Interviewer: The target is acylphosphatase from Gammaproteobacteria: MIKHYRVTGRVQGVFFRGSTQVVARKLGLAGWVRNCEDGSVEALASGEQAALQNFERWLANGPEMAKVSDVNVQLLVPSDADFARLVEKLSRDFDIL

The starting nanobody, numbered sequentially along its chain, is: QVQLVEYGGGSVQAGGYLRLSCVASGSISSFDLMGWYRQAPGKERELVASILTDGTTDYADSVKGRFTISRDNAKNTVYLQMNSLKPEDTAVYYCAAISIDRGSKTYWGQGTQVTVSS

Folding the sequences together gives this model.
């Protein structure tokens, strides 16, 4: 199962990407996280449904200094227009891009 | 109880270098993420660099290529090598550490002053 995330709020410059990587690795998720030019954080995560649900609960709060306003969650399927582009960087690990 | 102590701050001329260190001690034996923030007068605290236990690093754009973060996991110590210092690097530098298993709480040092003269 692959999900695509867009996290908005005060989420850059607060250890968000590094914390996300640690949490994802502890949950056994593959994927990536990056800072977007608009101030949001974008992530892709692949793994078991239960692990993804725990990941989403964590993303809703983030690290202590973060102030998350919204987490947009999309189940990513091969028929989505962006599928190939988003999974291009997908590895067996969880990377900061 | 967790305590972070910074070392290595001081005053230098532009183009100079400093090496900061931060030693963590107390009830937490390891941290998932360690790093450095800085705060200049009248400005918000900003992330400078971070490093995971496996050595994965991340840097603010303003310091890439000039600063290098490293850590010694056995000593719970993180280092910041600051080269080619500029007056805009003048700030209080704070060590920070996160243990995900402890509710993702950020632990902070007291800060060390870095002053770069033109």
């Amino acid at each position: 199962m692959i999900k695509h995330y867009r996290v908005t709020g005060r989420v850059q410059g607060v250890f968000f990407r590094g914390s996300t990587q640690v949490v994802a690795r502890k949950l056994g998720l593959a994927g990536w996280v990056r800072n977007c030019e608009d101030g949001s954080v974008e992530a892709l995560a692949s793994g078991e449904q239960a692990a993804l649900q725990n990941f989403e609960r964590w993303l809703a709060n983030g690290p202590e200094m973060a102030k998350v306003s919204d987490v947009n969650v999309q189940l990513l399927v091969p028929s989505d227009a962006d599928f190939a582009r988003l999974v291009e960087k997908l590895s067996r690990d969880f990377d900061i891009l | 109880q967790v305590q972070l102590v910074e070392y290595g701050g001081g005053s230098v001329q532009a183009g100079g270098y400093l090496r900061l260190s931060c030693v963590a001690s107390g009830s937490i034996s390891s941290f998932d993420l360690m790093g450095w923030y800085r705060q200049a007068p009248g400005k918000e605290r900003e992330l400078v660099a971070s490093i995971l236990t496996d050595g994965t690093t991340d840097y603010a754009d303003s310091v890439k290529g000039r600063f290098t973060i490293s850590r010694d996991n056995a000593k719970n110590t993180v280092y910041l090598q600051m080269n080619s210092l500029k007056p805009e690097d003048t700030a209080v530098y704070y060590c920070a550490a996160i243990s995900i298993d402890r509710g993702s709480k950020t632990y902070w040092g007291q800060g060390t002053q870095v002053t770069v003269s033109s």

Designer: Every structure and binding outcome here comes from computation, not measurement.

Interviewer: The binder's A96, in CDR3, rests against target F15. What's the binding verdict on A96→S?

Designer: Indifferent: no real change is predicted. Serine keeps the F15 contact, probably because it is nearly as small as alanine. We keep the starting sequence as the working design.

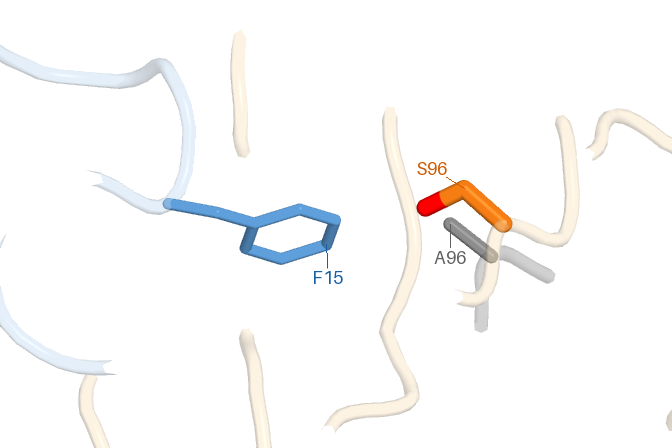
A96→S beside target F15, with the old side chain gray, the new one orange and target residues blue. In every panel, a dashed line is a polar contact in that particular model; the text follows the consensus of the predictions, so the two can differ.

Interviewer: In CDR1, D32 touches target V22 and forms a salt bridge with target K26. Should I expect D32→W to leave binding intact, or change it?

Designer: Expect a change, much for the worse. The mutant has no reliable modelled placement on the target. Tryptophan removes the charge that paired with K26 and adds a bulky ring, and either could be responsible.

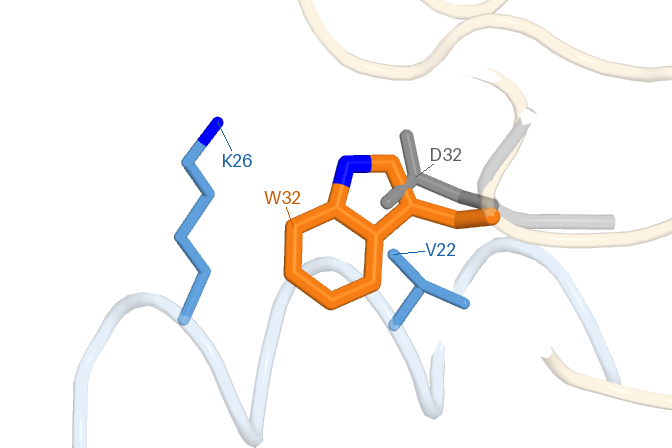
D32→W with target V22 and K26.

Interviewer: T106, in CDR3, hydrogen-bonds through its backbone to target E64. Say what T106→I does to the interaction.

Designer: It loosens the predicted interaction, and how the mutant sits becomes uncertain. Isoleucine has the same backbone groups, so that bond doesn't explain the loss. T106 stays.

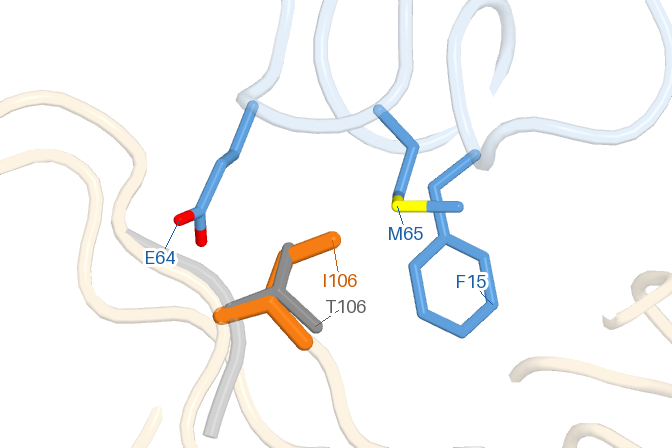
T106→I with target F15, E64 and M65.

Interviewer: Next come D32→S, L33→G, D58→Y and S104→T together. On the target, D32 meets V22 and K26, L33 touches F15 and G18, D58 pairs with R17, and S104 hydrogen-bonds to W58 and touches P63. Before I order this mutant, does it hurt binding?

Designer: Yes, predicted binding suffers badly, and no dependable arrangement emerges. Giving up two salt bridges and a hydrophobic side chain is a plausible cause, but I can't single out one replacement.

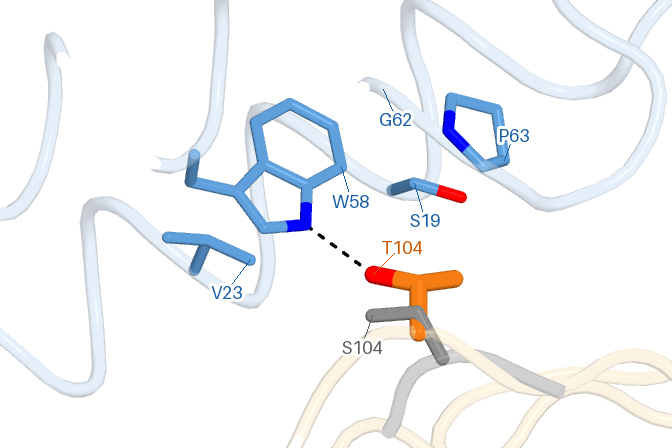
S104→T, one of this mutant's replacements, with target S19, V23, W58, G62 and P63.

Interviewer: L52, in CDR2, lies against target Q21 and V22. What's the verdict on L52→S?

Designer: Favorable: stronger predicted binding, so this becomes the working design. Serine has no lasting contact of its own, but binder L33 now reaches target S19, and binder T56 reaches target Q21. The smaller side chain may let its neighbors settle against that helix.

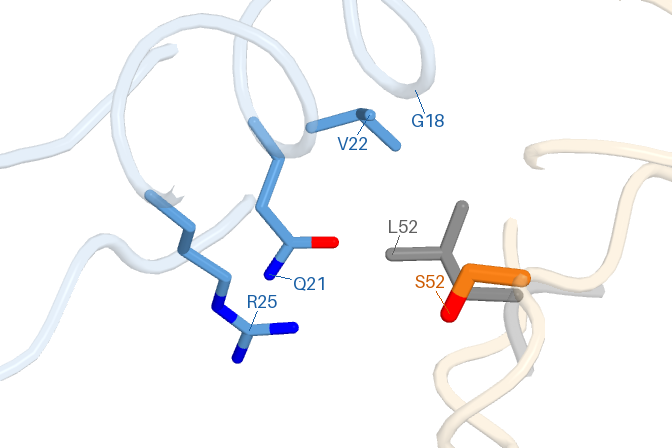
L52→S with target G18, Q21, V22 and R25.

Interviewer: S104, in CDR3, hydrogen-bonds to target W58, touches P63 and shares a backbone-to-backbone hydrogen bond with E64. Would S104→R leave binding intact, or change it?

Designer: It should leave it intact, by the prediction. Arginine lies along target N61 through E64, hydrogen-bonds to the backbone of N61, G62 and P63, and keeps the E64 bond. However, the W58 bond goes, and binder L33 and I100 both lose target S19. Gains and losses may cancel, and serine stays.

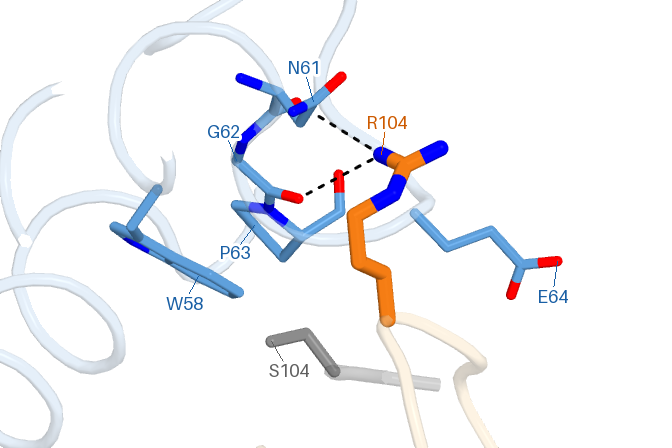
S104→R with target W58, N61, G62, P63 and E64.

Interviewer: L33, in CDR1, now touches target G18, S19 and V22. Say what L33→I does.

Designer: Nothing notable; the modelled interaction holds. Isoleucine keeps those contacts and adds target F15. The two similar hydrophobic side chains seem to serve equally well here, so the working design keeps leucine.

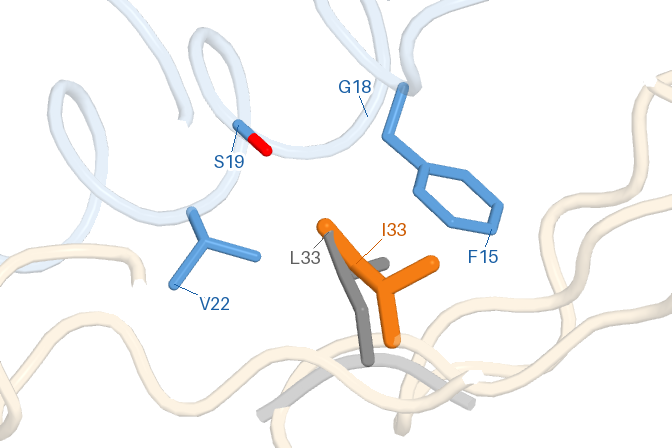
L33→I with target F15, G18, S19 and V22.

Interviewer: The binder's S50, in CDR2, also borders target F15. Before S50→D goes on the order sheet, does it hurt?

Designer: No, it's predicted to be essentially neutral. Aspartate still touches F15, while binder L33 loses target S19. The new charge finds no salt bridge, which may be why it offers nothing. We leave it out.

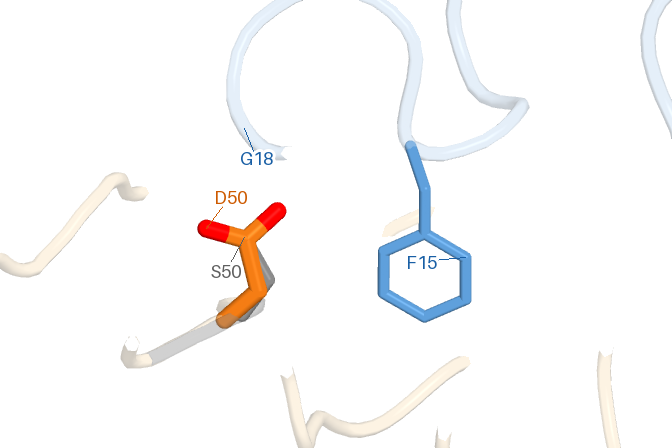
S50→D with target F15 and G18.

Interviewer: Back to S104, with its links to target W58, P63 and E64. What's the verdict on S104→G?

Designer: Indifferent: computed binding hardly moves. Glycine gives up W58 and P63 and retains only the backbone bond to E64, which suggests the serine side chain contributes little.

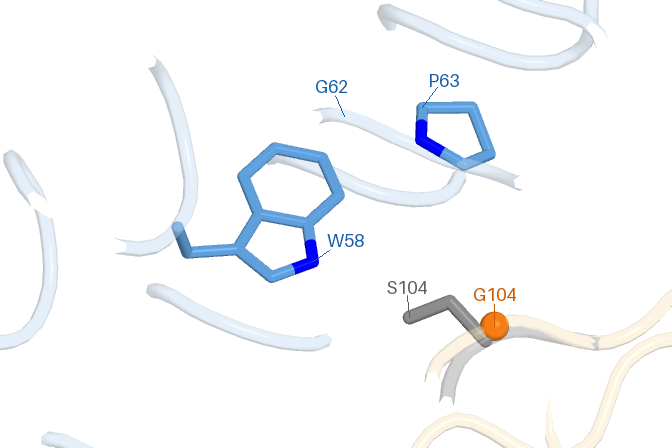
S104→G with target W58, G62 and P63.

Interviewer: Now take D32→G, L33→I, D58→N and I100→L. On the target, D32 meets V22 and K26, L33 touches G18, S19 and V22, D58 meets R17 and I96, and I100 covers S19, V22 and V23. Should I expect binding to change?

Designer: Yes, the prediction is far worse, with no trustworthy placement. L33→I was harmless alone, so suspicion falls on the two lost negative charges or the reshaped side chain at 100. This mutant can't separate them.

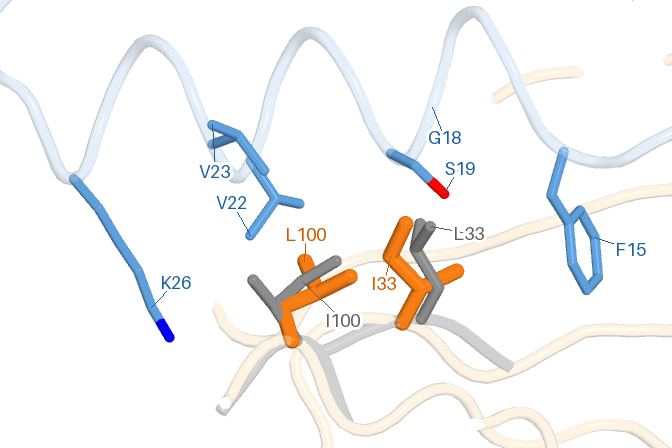
L33→I and I100→L with target F15, G18, S19, V22, V23 and K26.

Interviewer: S104 still contacts target W58, P63 and E64. Tell me what S104→A does to the interaction.

Designer: Nothing notable in the prediction. Alanine keeps P63 and the E64 backbone bond but loses the W58 bond. Serine, arginine, glycine and alanine all perform alike, so the backbone bond they share probably matters more than the side chain. The working design is unchanged.

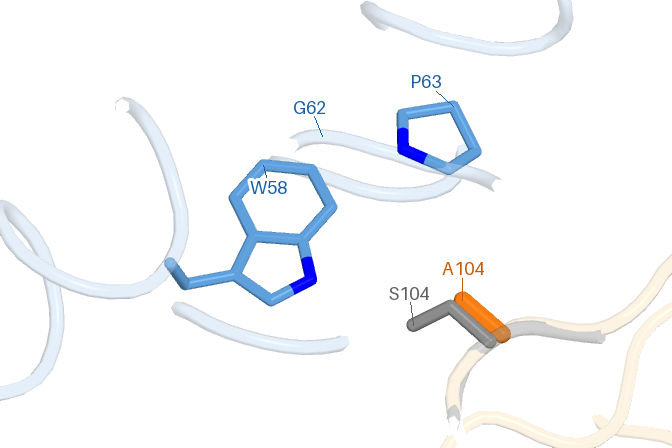
S104→A with target W58, G62 and P63.

Interviewer: I98, in CDR3, sits against target F15. Before I order I98→L, does it hurt binding?

Designer: No, it's predicted to help, and it joins S52 in the working design. Leucine touches the same F15, so the contacts alone don't explain the gain. Branching farther from the backbone may suit the aromatic ring better.

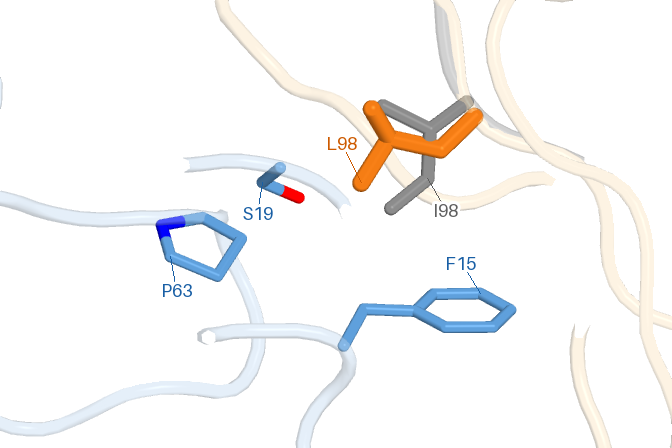
I98→L with target F15, S19 and P63.

Interviewer: The binder's A96 is still next to target F15. What's the verdict on A96→F?

Designer: Unfavorable: much weaker predicted binding. The new ring touches F15, but binder L33 and L98 both lose that residue, and L33 also loses target S19. Since serine was tolerated, I infer that size is the problem: a large side chain crowds the space F15 occupies. Alanine stays.

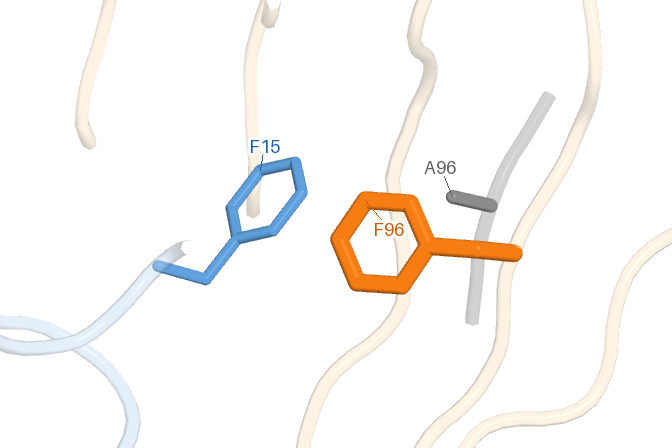
A96→F with target F15.

Interviewer: Consider S52→L, D54→S, S104→R and T106→I together. On the target, S52 grazes Q21, D54 in CDR2 forms a salt bridge with R25, S104 contacts W58, P63 and E64, and T106 has its backbone bond to E64. Is binding left intact, or changed?

Designer: Changed for the better, as modelled, and all four enter the working design. R104 lies against target W58, N61, P63 and E64 and hydrogen-bonds to the G62 backbone. I106 adds hydrophobic contact with target F15 and M65, and both positions keep their E64 backbone bonds. L52 now meets target G18, while S54 only brushes R25.

Elsewhere, binder Y37 gains target M65 and binder I100 gains target K26. The binder's L33, T56 and L98 lose target S19, Q21 and F15, respectively.

Broader coverage of the target's loop around P63 may outweigh those losses, but no single replacement earns the credit. Earlier, T106→I alone was worse, S104→R was neutral and removing L52 helped, so their effects appear to depend on the surrounding residues.

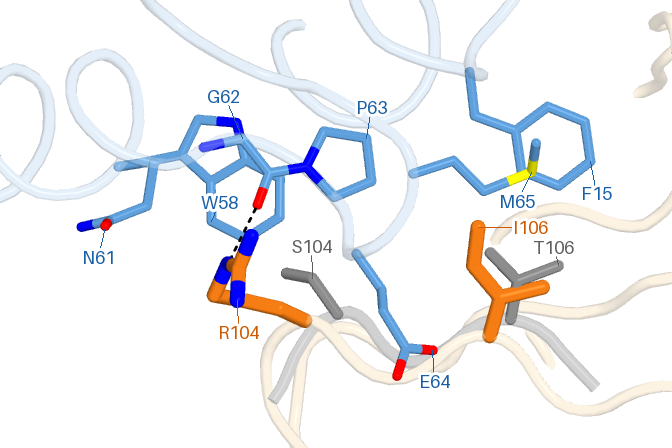
S104→R and T106→I with target F15, W58, N61, G62, P63, E64 and M65.

Interviewer: In this working design, L33 touches target F15 and G18. Say what L33→I does here.

Designer: It tightens the predicted interaction, and we carry it forward. Isoleucine keeps both contacts and recovers target S19. When this replacement was neutral, leucine already reached S19, so its shape may pay off only now that there is a gap to fill.

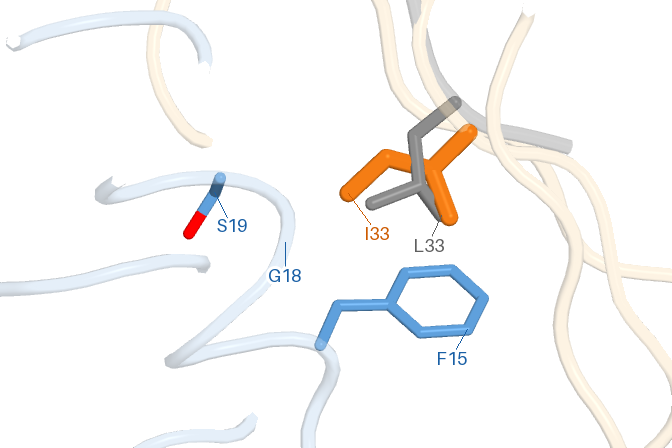
L33→I with target F15, G18 and S19.

Interviewer: Next are S50→F, L52→N, D58→N and G103→A. On the target, S50 touches F15, L52 touches G18, D58 pairs with R17, and G103 in CDR3 skims W58. Before I order the set, does it hurt binding?

Designer: Yes, computed binding suffers severely, and the complex has no convincing arrangement. Crowding beside F15 or losing the charge opposite R17 could explain it, though the other two replacements may contribute. None is kept.

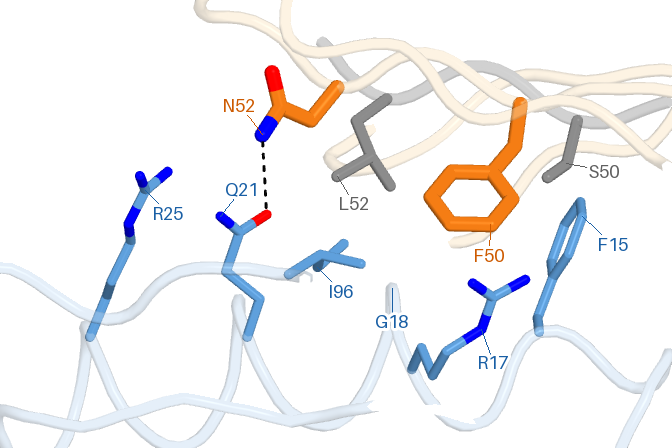
S50→F and L52→N with target F15, R17, G18, Q21, R25 and I96.

Interviewer: G103 makes only that faint contact with target W58. What's the verdict on G103→F?

Designer: Unfavorable: far weaker predicted binding, although phenylalanine does reach target N61. That contact doesn't account for the drop. CDR3 may need glycine's backbone freedom here, or may lack room for a ring. Glycine stays.

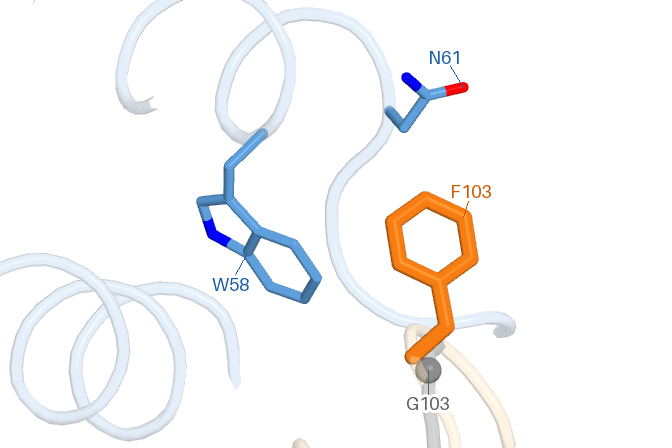
G103→F with target W58 and N61.

Interviewer: Which design comes out best overall?

Designer: The one carrying L33→I, D54→S, I98→L, S104→R and T106→I, with position 52 back at leucine. It is predicted to bind far better than the start, with a confidently modelled interface: QVQLVEYGGGSVQAGGYLRLSCVASGSISSFDIMGWYRQAPGKERELVASILTSGTTDYADSVKGRFTISRDNAKNTVYLQMNSLKPEDTAVYYCAALSIDRGRKIYWGQGTQVTVSS

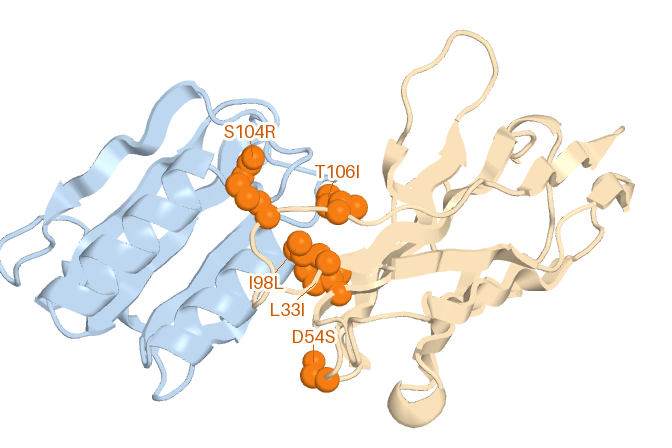
The whole final complex, with the target pale blue, the binder pale orange and side chains that differ from the start as orange spheres.

Interviewer: What does this target want from a binder?

Designer: The predictions favor a close, mostly hydrophobic fit around target F15. The binder supplies I33, L98 and I106, framework Y37 and L47, and small residues at 50 and 96. Y37 also hydrogen-bonds to the target's G13 backbone, while binder I100 covers the helix from S19 to K26.

Along the target's N61 to M65 loop, they favor backbone bonds to E64 from binder positions 104 and 106, with Y37, I106 and W108 against M65. Position 104 accepts varied side chains, and arginine and isoleucine at 104 and 106 came out ahead only within a combination.

They also favor acidic partners for the target's positive charges: binder D58 for R17 and D101 for K26. The bridge to target R25 appears dispensable. Keep binder D32, even though it ends up touching only target V22. Every mutant replacing D32 or D58 fares far worse, although D58 never changes alone.

Avoid large aromatics at binder positions 32, 96 and 103, and reassess modest replacements whenever their neighbors change.